Mutations in a minibinder against a Zn-ribbon OB-fold protein

The target is a Zn-ribbon domain-containing OB-fold protein from Rhodospirillales: MAEELPDPDSSPYWEGINIEELRYQHCNHCNISIFYPRSICPNCGKPDPIWQTSKGKGTIYACSVIHRAPPAYKEDTPYVVALVDLAEGFRMMSRIIDCDTNSVKVGQEVDVVYRKDNTGNRIPYFTLHNS

The starting design is a minibinder of 94 residues: GRSRRRAFFQLRENIEMFFEAMEESRKKNDEKNKELLQEMLAALAQIVLQFPLSPDFKEEVEELMKLIKGNKEEEAIEALKSLRKAVERWLERQ

Co-folded model of the target and the binder:
């Protein structure tokens, strides 16, 4: 009689983005941060990790300068794709924007910013901290 | 609903970022780019595990996860291309 696996509810994340908050989950049992929404902690299996709001500060873990955009997108080339480690202990994939792409390096501090796409939806990106 | 559609947009964007980085890695033969691609593929694996996809994607997701777990990078890339197509079709219907 098992039907389907429960879906994690990601609505709090998107509600956060709509008000320029970068939300993540925290497990009070094992004290880890969880970025991609889950109904149970991936480390200890306890249910209902608690939603938190990140301060939006991180460091570049890895990055690449992209010199060719796919044809389906508005071209802002070159641009930087990055994995960013947030101070709260989670990692996310994003872009580093509003920067000289030749100056972007692993280990640099970044802050979250929000830009609307052509449908009006906010997208979290990052900028270099001291710019 | 709307949260699901936004999650599929985000998944598509992350898949595109992976392929854009892979294109750059192909031109540079750079060891740092190999590490980036591996970490991006691992991040994609976490995304697909955490965001339930429609039943129409179940086989693509299961195959991709098996290939990533088995360190079959080139086969995982082909499975990721298939997942990308399925995500794009889903978004077009919405």
């Amino acid at each position: 009689m098992a039907e389907e696996l429960p879906d994690p509810d990601s609505s709090p994340y998107w509600e956060g983005i709509n008000i320029e908050e970068l939300r993540y989950q925290h497990c009070n049992h094992c004290n880890i941060s969880i970025f991609y929404p889950r109904s149970i902690c991936p480390n200890c299996g306890k249910p209902d990790p608690i939603w938190q709001t990140s301060k939006g500060k991180g460091t570049i873990y890895a990055c690449s300068v992209i010199h060719r955009a796919p044809p389906a997108y508005k071209e802002d080339t070159p641009y930087v794709v990055a994995l960013v480690d947030l101070a709260e202990g989670f990692r996310m994939m994003s872009r580093i924007i509003d920067c000289d792409t030749n100056s972007v390096k692993v280990g640099q501090e970044v802050d979250v910013v929000y830009r609307k796409d052509n449908t009006g939806n906010r997208i979290p990106y990052f900028t270099l901290h001291n710019s | 609903g709307r949260s699901r559609r936004r999650a599929f947009f985000q998944l598509r964007e992350n898949i595109e970022m992976f392929f854009e980085a892979m294109e750059e890695s192909r031109k540079k033969n750079d060891e740092k780019n190999k590490e980036l691609l591996q970490e991006m593929l691992a991040a994609l694996a976490q995304i697909v595990l955490q965001f339930p996809l429609s039943p129409d994607f179940k086989e693509e997701v299961e195959e991709l996860m098996k290939l990533i777990k088995g360190n079959k990078e080139e086969e995982a890339i082909e499975a990721l291309k298939s997942l990308r197509k399925a995500v794009e079709r889903w978004l077009e219907r919405q």

The site spans the target's N-terminal region from E4 to N18, a loop bearing Y36 and R38, and a set of strands that includes Y61 to I66, V81, L83 and M93. The binder's first helix runs from the target's W14 across to H67, while its second lies against L83, M93 and Y36. All structures and binding outcomes here are computed, and none has been measured. Each variant is made from, and compared with, the running best, initially the starting design.

L44A is predicted to weaken binding greatly. L44, in the second helix, only grazes the target's M93, and alanine makes no stable contact. Elsewhere the binder's M40 gains the target's V81, while M17 and L36 lose the target's S94 and S64, respectively. So large an effect suggests that the leucine helps hold the helices in position.

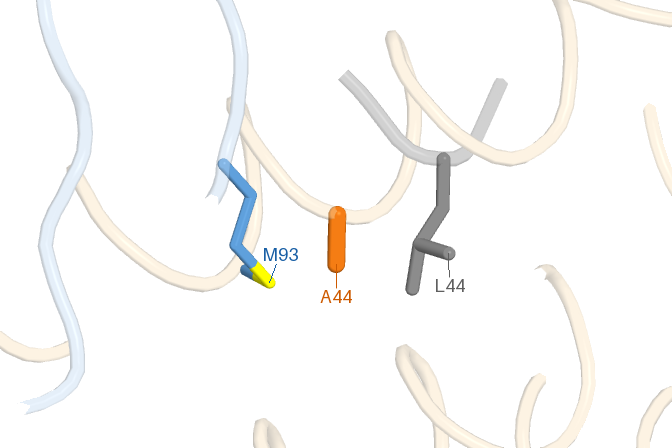
L44A beside the target's M93, with the old side chain gray, the new one orange and target residues blue. Each close-up shows one of several predicted models, with close polar atoms joined by dashes; the text goes by what most predictions agree on, which may be fewer bonds.

E16D leaves the design an equally good binder in the prediction, and is not kept. Neither acid makes a lasting target contact from this first-helix position, which may explain why shortening it matters little, although the binder's L36 loses its packing against the target's L83.

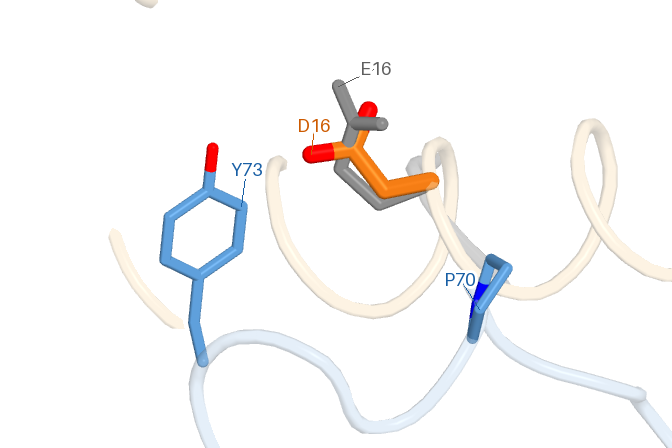
E16D with the target's P70 and Y73.

When R4Y/E24L/I47T is introduced into the running best, predicted binding declines sharply, and the binder can no longer be placed reliably. Originally, R4 forms a salt bridge with the target's D7, E24 hydrogen bonds to the backbone and side chain of the target's H67, and I47 rests on the target's Y36. Leucine cannot supply those hydrogen bonds, but the three mutations cannot be judged separately.

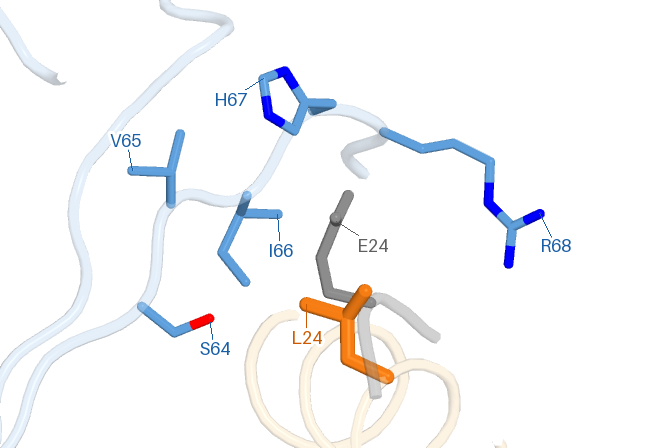
E24L with the target's S64 to R68.

Swapping in R6M probably gives a weaker binder, though this prediction is uncertain. From the first helix, R6 lies against the target's W14 and hydrogen bonds to N18 and the backbone of R122. Methionine retains only the packing, so any loss plausibly reflects the missing guanidinium group.

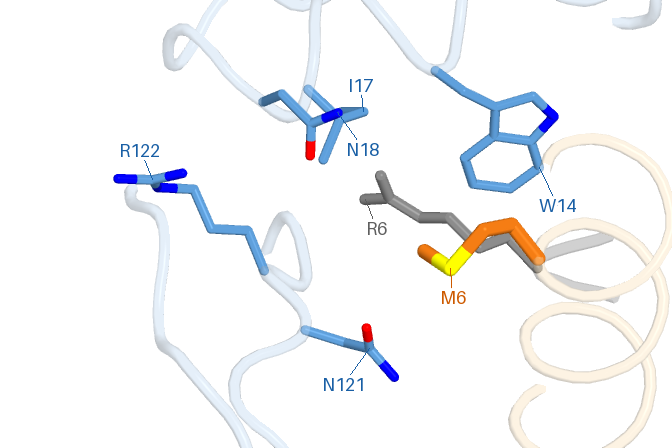
R6M with the target's W14, I17, N18, N121 and R122.

N14P is expected to weaken binding severely. N14 sits within the first helix against the target's M93, and with proline there is no reliable model of the complex. Proline lacks the amide hydrogen that a helix needs, so it likely distorts one of the main binding elements.

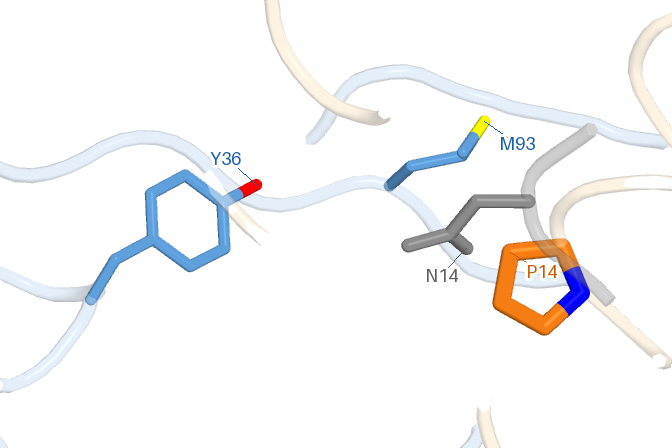
N14P with the target's Y36 and M93.

E20Y/E24Q/Q50N leaves the design a much weaker binder by prediction, with no dependable placement. Before mutation, E20 contacts the target's I66 and Y79 and pairs with R95, E24 holds the target's H67, and Q50 hydrogen bonds to the backbone of the target's Y36. The variant removes two negative charges and shortens a polar side chain, and any of these changes could be responsible.

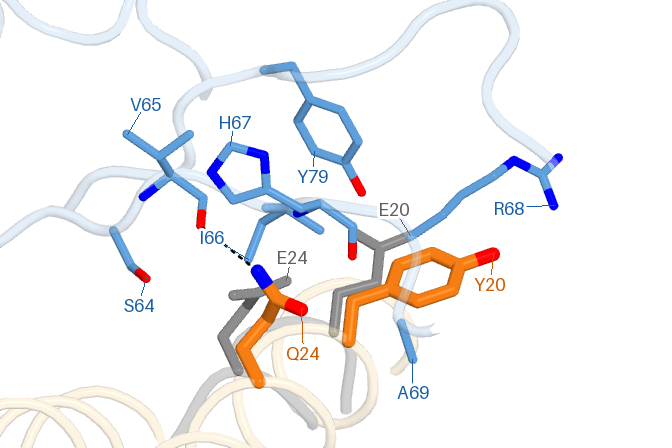
E24Q and E20Y with the target's S64 to A69 and Y79.

When A7F/I47D/F51S is introduced, computed binding falls steeply. A7 only brushes the target's W14, whereas F7 packs against S10, W14, Y36 and P37. D47 still touches the target's Y36, and S51 just reaches it where F51 had no stable contact. The binder's Q10 and L36 lose the target's W14 and S64, respectively. Crowding by the new ring, an acid against an aromatic face, or removal of F51 might each outweigh the added packing.

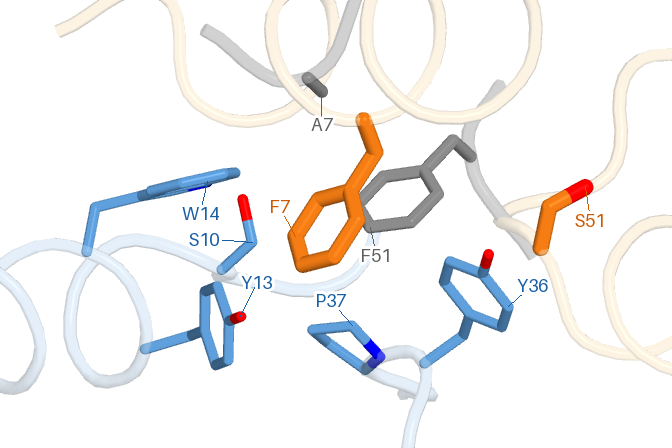
A7F and F51S with the target's S10, Y13, W14, Y36 and P37.

Swapping in E24W is predicted to give a far weaker binder, which cannot be positioned with confidence. Besides bonding to the target's H67, E24 fits along V65 and I66. A bulky indole probably cannot reproduce this arrangement, and it has no oxygen to accept hydrogen bonds.

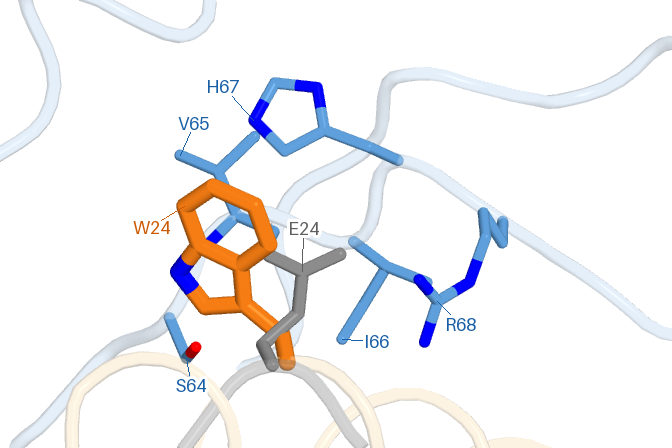
E24W with the target's S64 to R68.

E24R is also expected to weaken binding greatly, again leaving the complex undefined. Arginine replaces a hydrogen bond acceptor with a donor beside the target's H67 and brings positive charge near R68. Every variant that replaces E24 fares similarly, two of them single mutants, which suggests a specific need for the carboxylate.

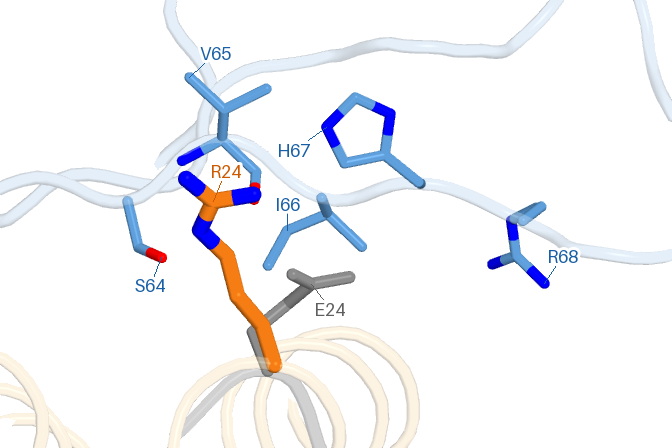
E24R with the target's S64 to R68.

I47A makes the design a stronger binder in the prediction, and it becomes the running best. Alanine still packs on the target's Y36 from the second helix, while the binder's N14 gains a hydrogen bond to that tyrosine and the backbone of S3 gains one to the target's S10. The smaller side chain may let the helices settle more favorably around the ring.

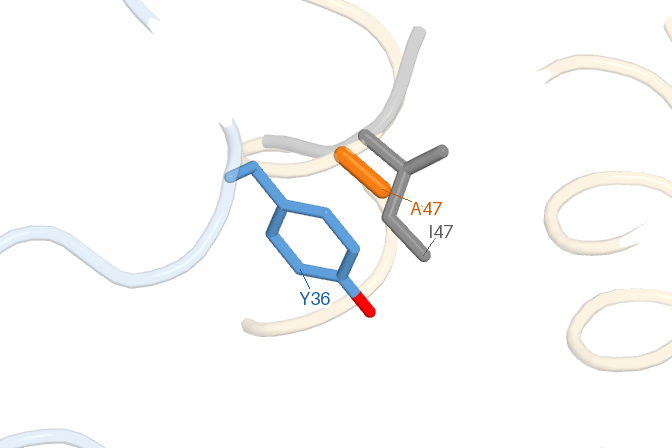
I47A with the target's Y36.

When F51N is introduced into this running best, modelled binding declines. F51, at the end of the second helix, scarcely touches the target's D7, and asparagine makes no steady contact. Although the binder's Q50 gains packing on the target's R38, S3 loses contacts with the target's S10 and S11, and R4 loses its salt bridge to D7. The phenyl ring may therefore act indirectly, supporting the start of the first helix.

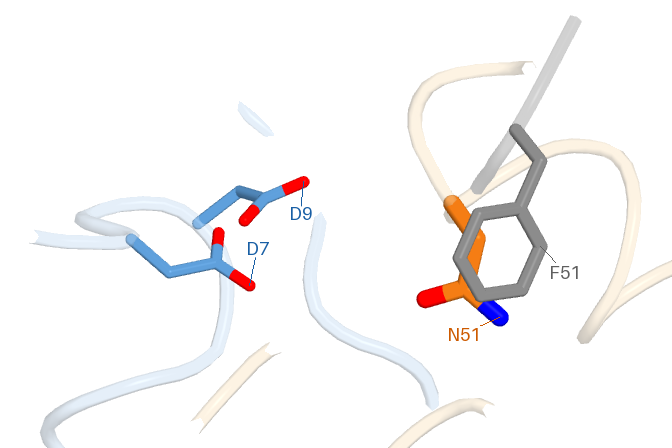
F51N with the target's D7 and D9.

Swapping in M17W yields a stronger predicted binder, and the mutation is carried forward with I47A. Methionine, in the first helix, packs on the target's V81, M93 and S94. Tryptophan keeps these and extends to R95, while the binder's E20 gains a salt bridge to the target's R68. The broad indole probably covers this partly hydrophobic strand surface more fully.

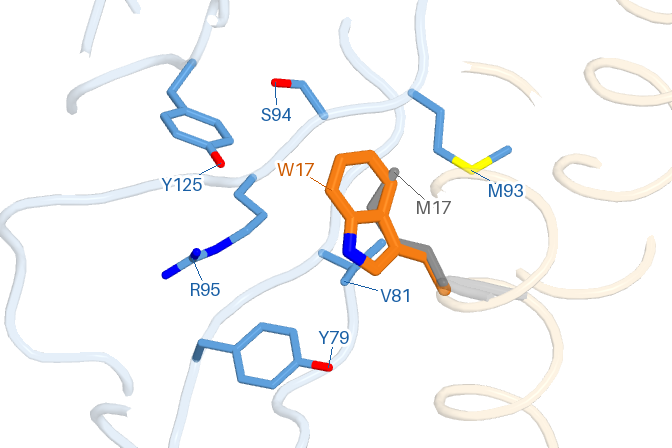
M17W with the target's Y79, V81, M93, S94, R95 and Y125.

S3N/A43I/P52R is predicted to strengthen binding, and all three mutations join the running best. N3 keeps serine's hydrogen bond to the target's S11 and packs on W14, but gives up the backbone bonds to S10 and W14. A43, in the second helix, barely reaches the target, whereas isoleucine packs against its Y36, L83, R91 and M93. In the following loop, P52 only skims the target's D7, while R52 bonds to D7 through its backbone and forms a salt bridge with the target's E4. Among other shifts, the binder's W17 gains a hydrogen bond to the target's Y73, and R4 loses its salt bridge. Filling a hydrophobic gap and pairing charges are both plausible benefits, but neither is isolated.

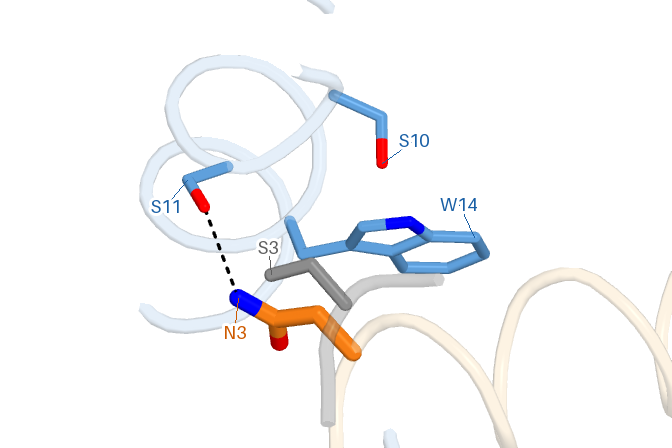
S3N with the target's S10, S11 and W14.

L49M leaves predicted binding about as good as before, and is not retained. Leucine, late in the second helix, lightly touches the target's D7 and R38, and methionine packs on R38. Nonpolar contact with a flexible, charged side chain may simply be worth little here.

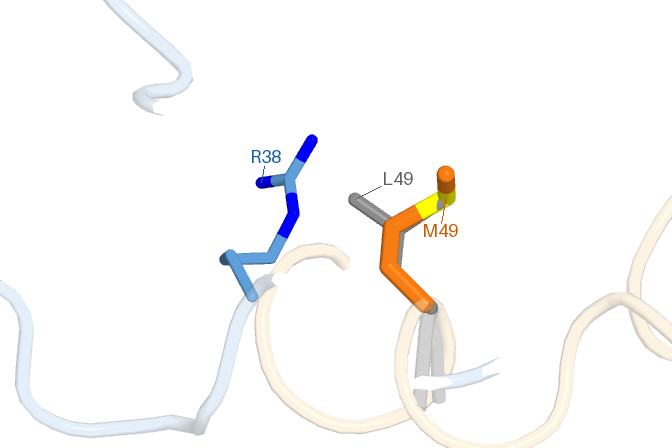
L49M with the target's R38.

When Q46D is introduced, computed binding holds steady, and the running best is unchanged. Q46 now makes only marginal contact with the target's Y36 and R38, whereas aspartate packs on Y36 and forms a salt bridge with R38. The contacts do not explain the lack of gain, though the cost of desolvating the charges could offset their attraction.

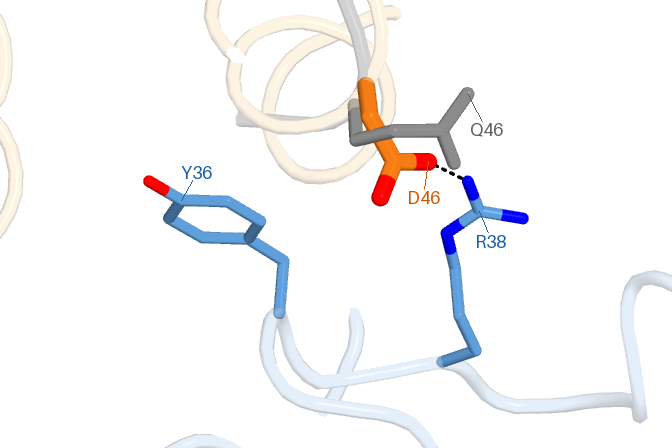
Q46D with the target's Y36 and R38.

Swapping in R2Q/L36Y/A47N is expected to give an equally good binder, and these mutations are not adopted. Q2 loses arginine's hydrogen bond to the target's N121. Tyrosine at binder position 36 keeps leucine's packing on the target's A62, S64 and L83, adds C63, and hydrogen bonds to the backbone of V81. N47, like alanine, rests on the target's Y36. The binder's W17 and E35 lose hydrogen bonds to the target's Y73 and Y61, respectively, so gains and losses may cancel.

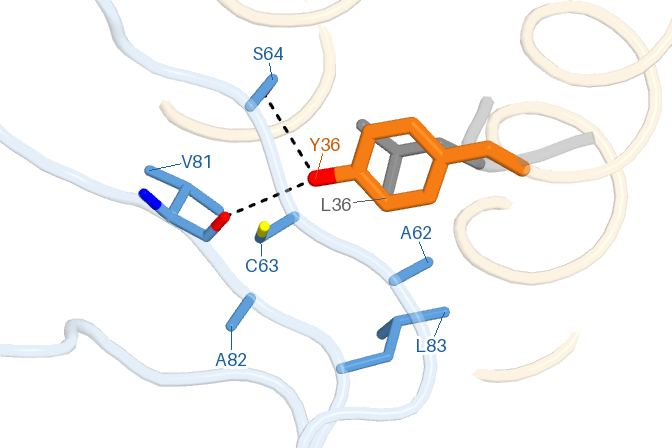
L36Y with the target's A62, C63, S64, V81, A82 and L83.

The best design overall carries S3N/M17W/A43I/I47A/P52R. It is predicted to bind far better than the starting design, with a confidently modelled interface.

Its sequence is: GRNRRRAFFQLRENIEWFFEAMEESRKKNDEKNKELLQEMLAILAQAVLQFRLSPDFKEEVEELMKLIKGNKEEEAIEALKSLRKAVERWLERQ

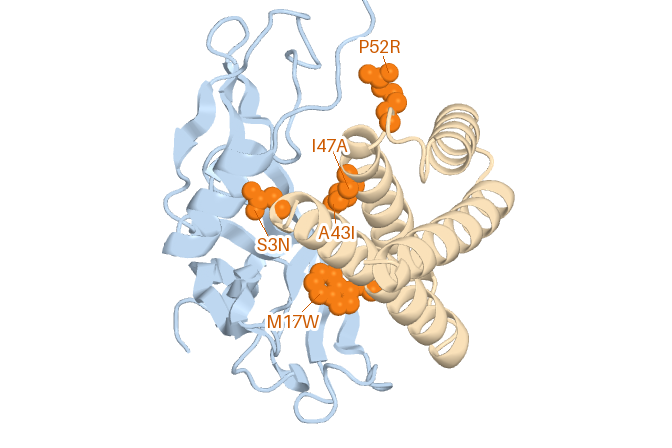
The whole final complex, with the target pale blue, the binder pale orange and side chains that differ from the start as orange spheres.

Against this target, the predictions favor a hydrophobic center held between polar anchors. The surface around the target's V81, L83 and M93 suits tryptophan at binder position 17, alongside L36, M40, L44 and I43, the last supported only as part of a combined variant. Beside the target's Y36, position 47 does better with alanine than isoleucine. At one end of the first helix, glutamate at 24 engages the target's H67, with the binder's E20 pairing nearby with R68. At the other, arginine at 6 is probably preferred for reaching the target's N18 and R122 across W14. The binder's E39 and R52 complement the target's R91 and E4, although their individual contributions are untested.

The predictions argue against replacing the binder's E24, placing proline within its first helix, or trading L44 and F51 for small or polar residues, even though these two hardly touch the target. Binder positions 16, 46 and 49 tolerate the modest changes tried, but added contacts with the target's R38 bring no predicted gain.